A tyrosine on a strand of this bacterial single-stranded DNA-binding protein marks the site, alongside a small glycine-rich loop and a helix bearing two glutamates. The binder is a 118-residue nanobody. All structures and binding effects here are computed, and none is measured.

Target sequence: MAGINKAILIGYLGADPEIRYTGSGMAVANFRIATTENWTNKNGERETRTEWHRIVAFGKLAEICGEYLHKGKQVYVEGRIQNRTWEDKDGNKRYITEIVATTLKMLGAPPSGGEAKELTVSPDEAIPPEEDDIPF

Starting nanobody: EVQLLESGGGEVQPGGSLRLSCAASGFTFSDYAMHWYRQAPGKQREWVSTINSRGLPFYAESVKGRFTISRDNAKNTLYLQMSSLRAEDTAVYYCARFYNGSSFSFVWGQGTLVTVKP

The predicted pose of the binder on its target:
Amino acid sequence: MAGINKAILIGYLGADPEIRYTGSGMAVANFRIATTENWTNKNGERETRTEWHRIVAFGKLAEICGEYLHKGKQVYVEGRIQNRTWEDKDGNKRYITEIVATTLKMLGAPPSGGEAKELTVSPDEAIPPEEDDIPF
Amino acid sequence: EVQLLESGGGEVQPGGSLRLSCAASGFTFSDYAMHWYRQAPGKQREWVSTINSRGLPFYAESVKGRFTISRDNAKNTLYLQMSSLRAEDTAVYYCARFYNGSSFSFVWGQGTLVTVKP
Repeated sequence: MAGINKAILIGYLGADPEIRYTGSGMAVANFRIATTENWTNKNGERETRTEWHRIVAFGKLAEICGEYLHKGKQVYVEGRIQNRTWEDKDGNKRYITEIVATTLKMLGAPPSGGEAKELTVSPDEAIPPEEDDIPF
Repeated sequence: EVQLLESGGGEVQPGGSLRLSCAASGFTFSDYAMHWYRQAPGKQREWVSTINSRGLPFYAESVKGRFTISRDNAKNTLYLQMSSLRAEDTAVYYCARFYNGSSFSFVWGQGTLVTVKP
């Protein structure tokens, strides 16, 4: 193993996941989660910082994200960090850092009639599909 | 045997509307997410829209705001209401259901042709 690439996050969804499907039928889910840090600064004042993280999931995990996740849901996410470059319609280079989820746990009370679930995808299943199949 | 039969295709002017239907048989329709795909001549098949078993719809960016997917579980029928049609929407439209297994495969209909003429 040449190195370790892992992110571990607990945070809240800012909106419902976006779900799409590739031409080969693979589901892809995109959502963002917020993490909040608190500390006391050098002047003795309380500070709070919120960071947003882009999460992408594939396959069965993506379908479960679309079925069960919604704005405001708290989740635990493990995944690998992936940096991507693309050009927008105006020709500007865009840089995106995403977490490719491999483990997701839904935290807190489930929705009425729902179930809390721990979901894990093997490292092989976390590999994104060919870039030609997915435009981002 | 699972069968999907699309209908409702035809010729339409730009800005026009069509409603596609897909009659499903041979499986418990309400248990499955259902999908619309399309394939223009010489191009790869592309995803258009999905409605899951709970009725939540999802759309490709190119059709958001113009197309509406729906289902009628009592009639085992999937629908696609297309509005504000453009030349780029010309394609054969397919209804699909995913096979649930480790070796995923689609069950496809025969397709219905939509032609948007200038």

Numbering runs sequentially along each chain, without an antibody scheme. Initially, binder H35, W47 and T50 surround that tyrosine, target Y21.

## H35->E

Binder H35, in CDR1, rests against target Y21. Does H35->E reduce affinity?

Yes, predicted affinity falls, and the starting design remains the current lead. The mutant has no reliable pose, perhaps because a carboxylate is costly to bury against an aromatic ring.

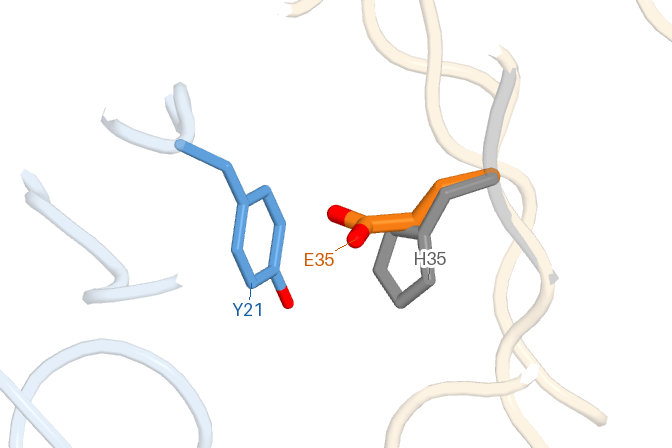
H35->E overlaid on the earlier pose, with the old side chain gray, the new one orange and target Y21 blue. The close-ups each come from a single predicted structure, whose polar contacts are dashed; the description keeps to bonds found in a majority of the models.

## L56->N and F104->N

Binder L56, in CDR2, grazes target G66, while F104, in CDR3, has no steady contact. What is the verdict on L56->N with F104->N?

Highly beneficial in the prediction, and this mutant becomes the current lead. Binder N56 and N52 now hydrogen-bond to the G66 backbone, and binder F58 packs against G66. Glycine leaves its backbone accessible, which may favor polar partners, though neither mutation can be credited alone.

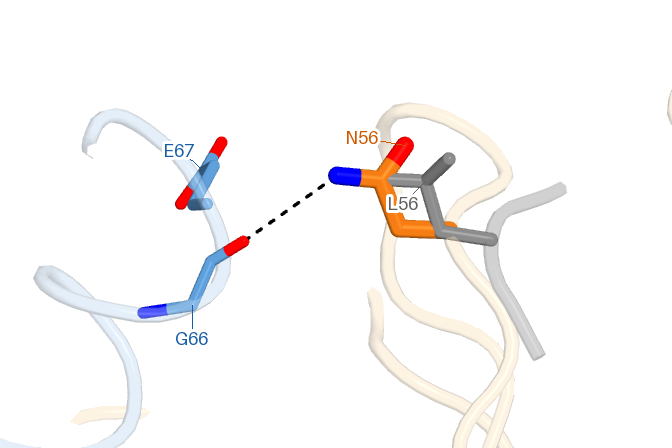
L56->N with target G66 and E67.

## Y99->D

Binder Y99, in CDR3, makes no lasting target contact. Does Y99->D push affinity up or down?

Up, by the calculation, and the mutation is kept. D99 lies near target E63, where like charges should repel, so the contacts do not explain the gain.

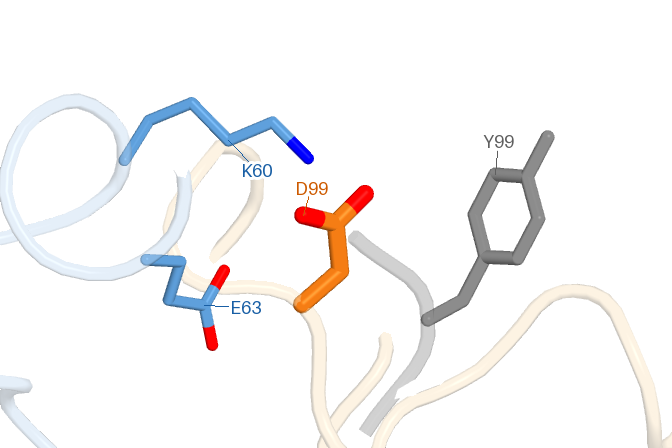
Y99->D with target K60 and E63.

## T50->I and R54->G

In CDR2, T50 touches target Y21, while R54 lies against target E67 and Y68 and hydrogen-bonds to the E67 backbone. After T50->I and R54->G, does the binder attach better?

No, it is predicted to attach far less well, and both are dropped. No dependable pose emerges. Crowding at Y21 or losing arginine's reach to the helix could be responsible.

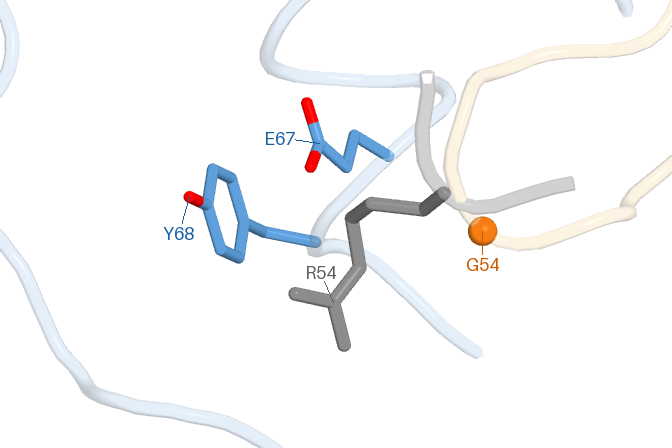
R54->G with target E67 and Y68.

## N52->H

Binder N52, in CDR2, hydrogen-bonds to the backbone of target G66. Does N52->H weaken binding?

Yes, predicted binding weakens sharply, so N52 stays. The mutant cannot be placed with confidence. Histidine's ring nitrogens may be poorly positioned to find partners here.

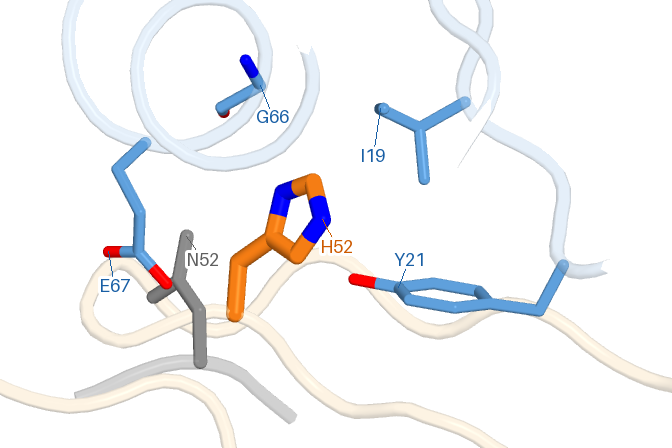
N52->H with target I19, Y21, G66 and E67.

## F98->P and F106->I

In CDR3, F98 packs against target Y21 and G25, and F106 brushes target S24. How do F98->P and F106->I fare together?

They are computed to be very detrimental, and neither is kept. P98 has no steady contact, I106 only skims S24 and G25, and binder N52 loses its bond to target G66. Proline may distort the loop's base, but the two effects cannot be separated.

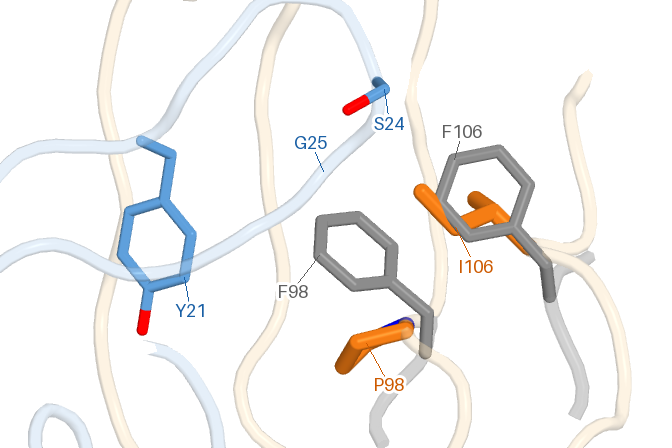
F98->P and F106->I with target Y21, S24 and G25.

## F98->I

Binder F98 still meets target Y21 and G25. Which way does F98->I move affinity?

Upward, in the prediction, making this the current lead. I98 keeps the G25 contact and gives up Y21, while binder D99 no longer sits close to target E63. The smaller hydrophobic side chain may let CDR3 settle with less repulsion.

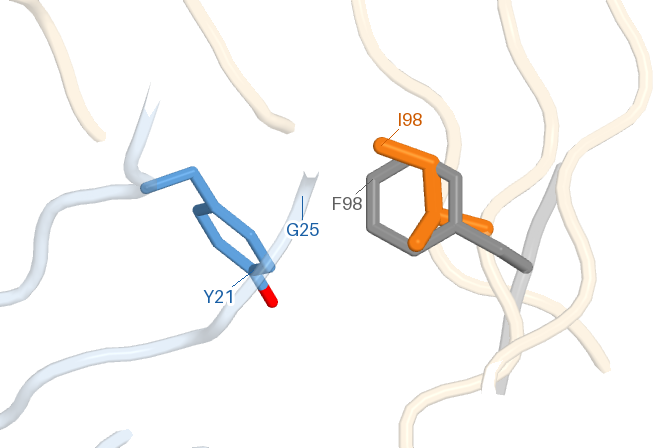
F98->I with target Y21 and G25.

## H35->M and F106->V

Binder H35 contacts target Y21, and binder F106 now covers target S24 and G25. Do H35->M and F106->V improve attachment?

No, modelled attachment is much poorer, and the pair is discarded. M35 still meets Y21, but V106 hardly reaches S24, and binder N56 loses its bond to target G66. Valine may be too short to cover the loop, though methionine could share the blame.

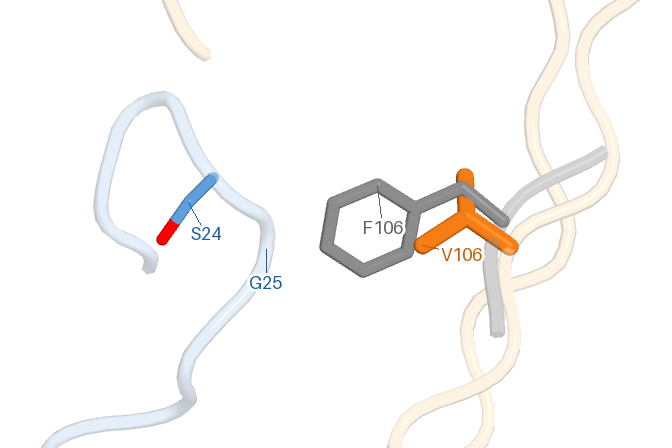
F106->V with target S24 and G25.

## N100->F

Binder N100, in CDR3, hydrogen-bonds to the backbone of target G25 and A27 and touches G59 and E63. Does N100->F lower affinity?

Yes, expected affinity decreases, so N100 remains. F100 retains only the E63 contact. The likely cost is the two hydrogen bonds, which a phenyl ring cannot replace.

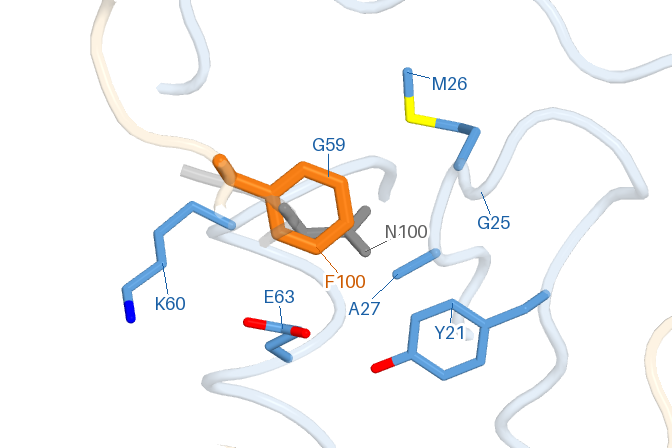
N100->F with target Y21, G25, M26, A27, G59, K60 and E63.

## T50->Q

Binder T50 sits against target Y21. What is the verdict on T50->Q?

Strongly detrimental, as modelled, and T50 is retained. No convincing pose is found. The space beside Y21 may suit only a compact side chain, which would also fit the earlier mutant containing T50->I.

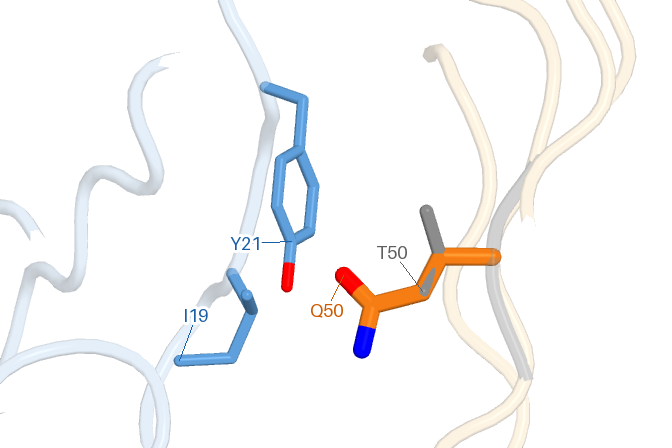
T50->Q overlaid on the earlier pose, with target I19 and Y21.

## N104->Y

Binder N104, in CDR3, has no consistent target partner. Does N104->Y send affinity up or down?

Far down, the prediction says, so N104 stays. The pose becomes uncertain, and the contacts offer no explanation. An aromatic residue here might alter how CDR3 sits.

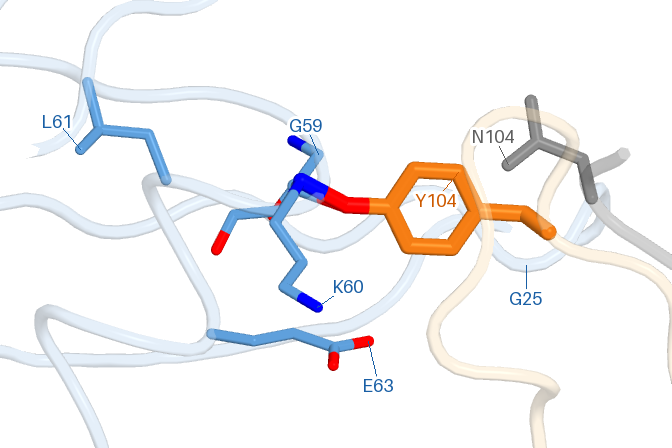
N104->Y with target G25, G59, K60, L61 and E63.

## H35->I and I98->T

Binder H35 leans on target Y21, and binder I98 on target G25. After H35->I and I98->T, does the binder hold on better?

No, its computed hold is far weaker, and neither is carried forward. I35 still touches Y21, but T98 only grazes target Y21 and E63, the pose shifts, and binder F106 loses its packing with target S24. Together the mutations may reshape the surface that fits around Y21.

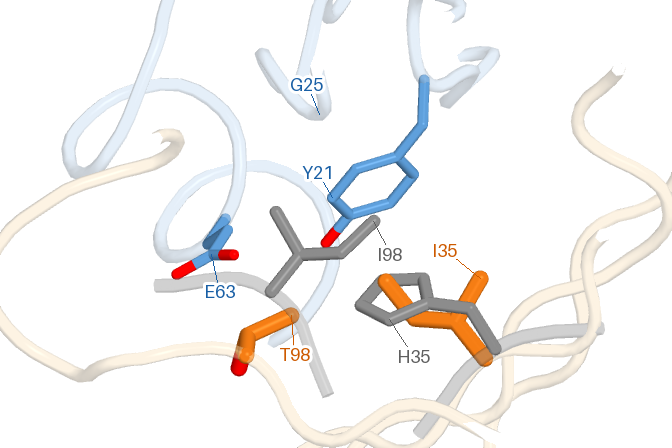
H35->I and I98->T with target Y21, G25 and E63.

## R54->V and F58->V

In CDR2, R54 engages target E67 and Y68, while F58 spans target I19 and G66. Do R54->V and F58->V reduce affinity?

Yes, predicted affinity drops steeply, and the current lead stands. There is no trustworthy pose. Two short valines probably cannot reach across the same surface, though their separate costs are unknown.

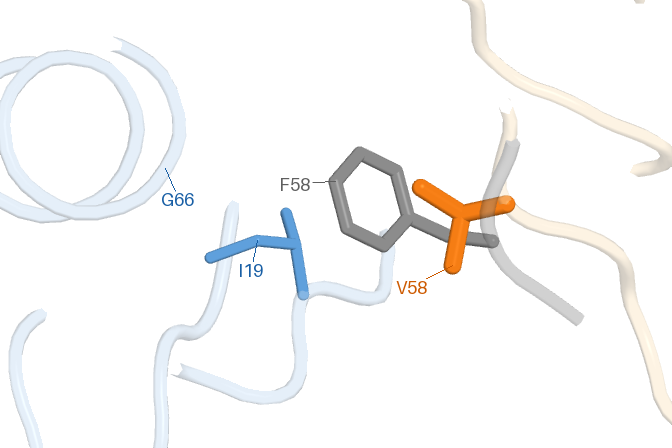
F58->V with target I19 and G66.

## F58->Y

Binder F58 lies against target I19 and G66. How does F58->Y rate?

Neutral in the prediction, so F58 stays. Y58 keeps the I19 packing and exchanges packing against G66 for a hydrogen bond to its backbone. The shared aromatic ring seems to matter more than the hydroxyl.

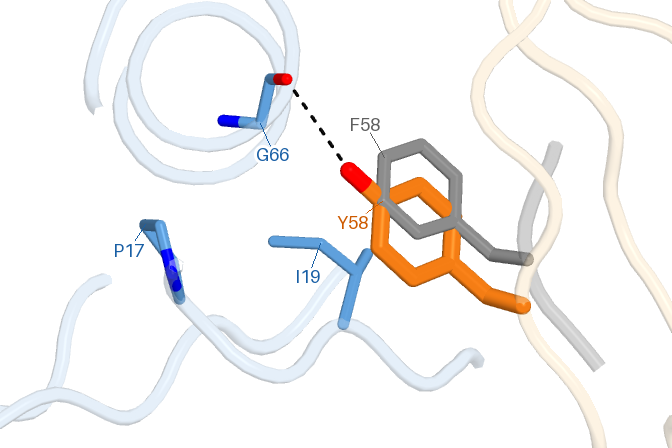
F58->Y with target P17, I19 and G66.

## R54->M

Binder R54 bonds to the backbone of target E67 and runs alongside E67 and Y68. Does R54->M raise or lower affinity?

It greatly lowers computed affinity and is set aside. M54 makes only glancing contact with E67. Methionine is long but lacks arginine's hydrogen-bond donors and positive charge, which likely suit this acidic helix.

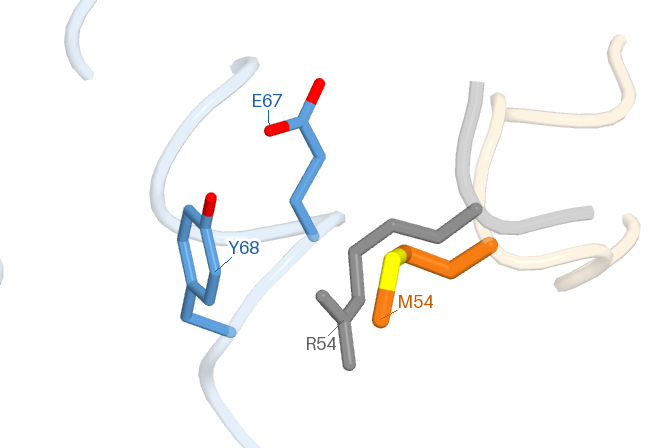
R54->M with target E67 and Y68.

## N52->F

In the current lead, N52 only brushes target G66 and E67. Does the binder attach better after N52->F?

No, it is predicted to attach about as before, and N52 is kept. F52 packs against target I19, Y21, E63, G66 and E67, and binder S53 and R54 gain hydrogen bonds to E67. The cost of burying polar groups may offset these added contacts.

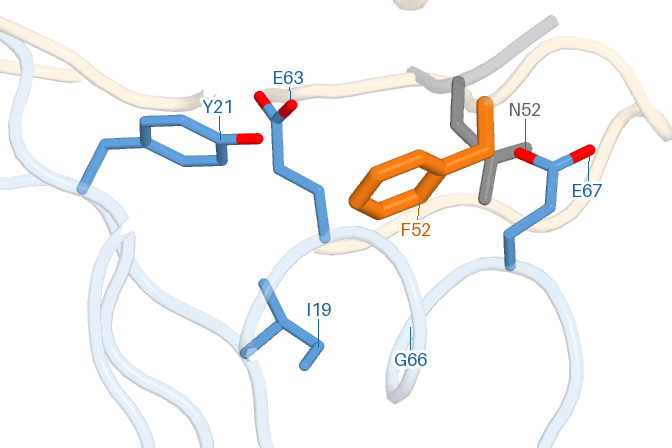
N52->F with target I19, Y21, E63, G66 and E67.

## N56->Q

Binder N56 hydrogen-bonds to the backbone of target G66. Does N56->Q cost affinity?

Yes, the predicted loss is large, so N56 remains. No pose is well supported. Glutamine carries the same amide one carbon farther out, suggesting that this bond depends on precise reach.

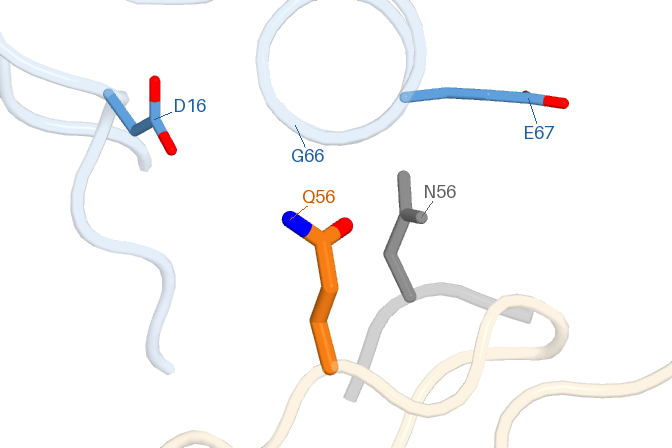
N56->Q with target D16, G66 and E67.

## What does this target want from a binder?

The best design carries L56->N, F98->I, Y99->D and F104->N. It has a confidently modelled interface and is predicted to bind far better than the start.

Its sequence: EVQLLESGGGEVQPGGSLRLSCAASGFTFSDYAMHWYRQAPGKQREWVSTINSRGNPFYAESVKGRFTISRDNAKNTLYLQMSSLRAEDTAVYYCARIDNGSSNSFVWGQGTLVTVKP

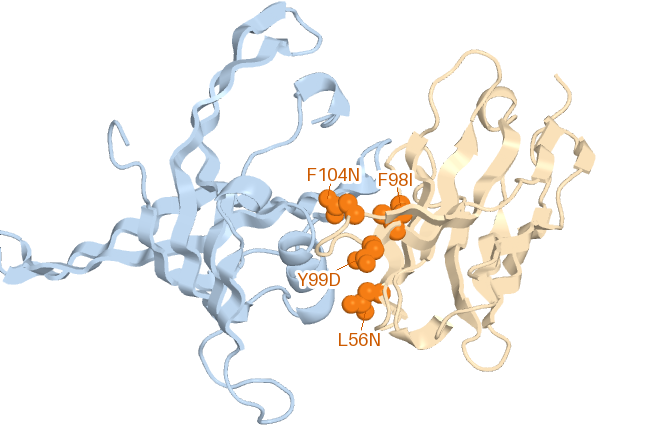
The final complex, with the target pale blue, the binder pale orange and the side chains that differ from the start as orange spheres.

Around target Y21, the predictions favor histidine at binder position 35 and a compact threonine at 50. Framework Y37 and W47 also meet this strand, though neither is varied. At the target's S24 and G25 loop, they favor hydrophobic I98 and apparently aromatic F106, which is changed only in pairs. Binder N100 supplies an amide for the backbone of target G25 and A27.

Along the target helix, the preferred binder residues are a short amide at 56 for the G66 backbone, arginine at 54 for E67 and Y68, and phenylalanine or tyrosine at 58 to bridge to I19. Position 52 accepts asparagine or phenylalanine, so more contact need not mean stronger predicted binding. Binder D99 and N104 are favored without steady target contacts.

The predictions argue against glutamate at 35, larger side chains at 50, histidine at 52, methionine at 54, a longer amide at 56, phenylalanine at 100 and tyrosine at 104.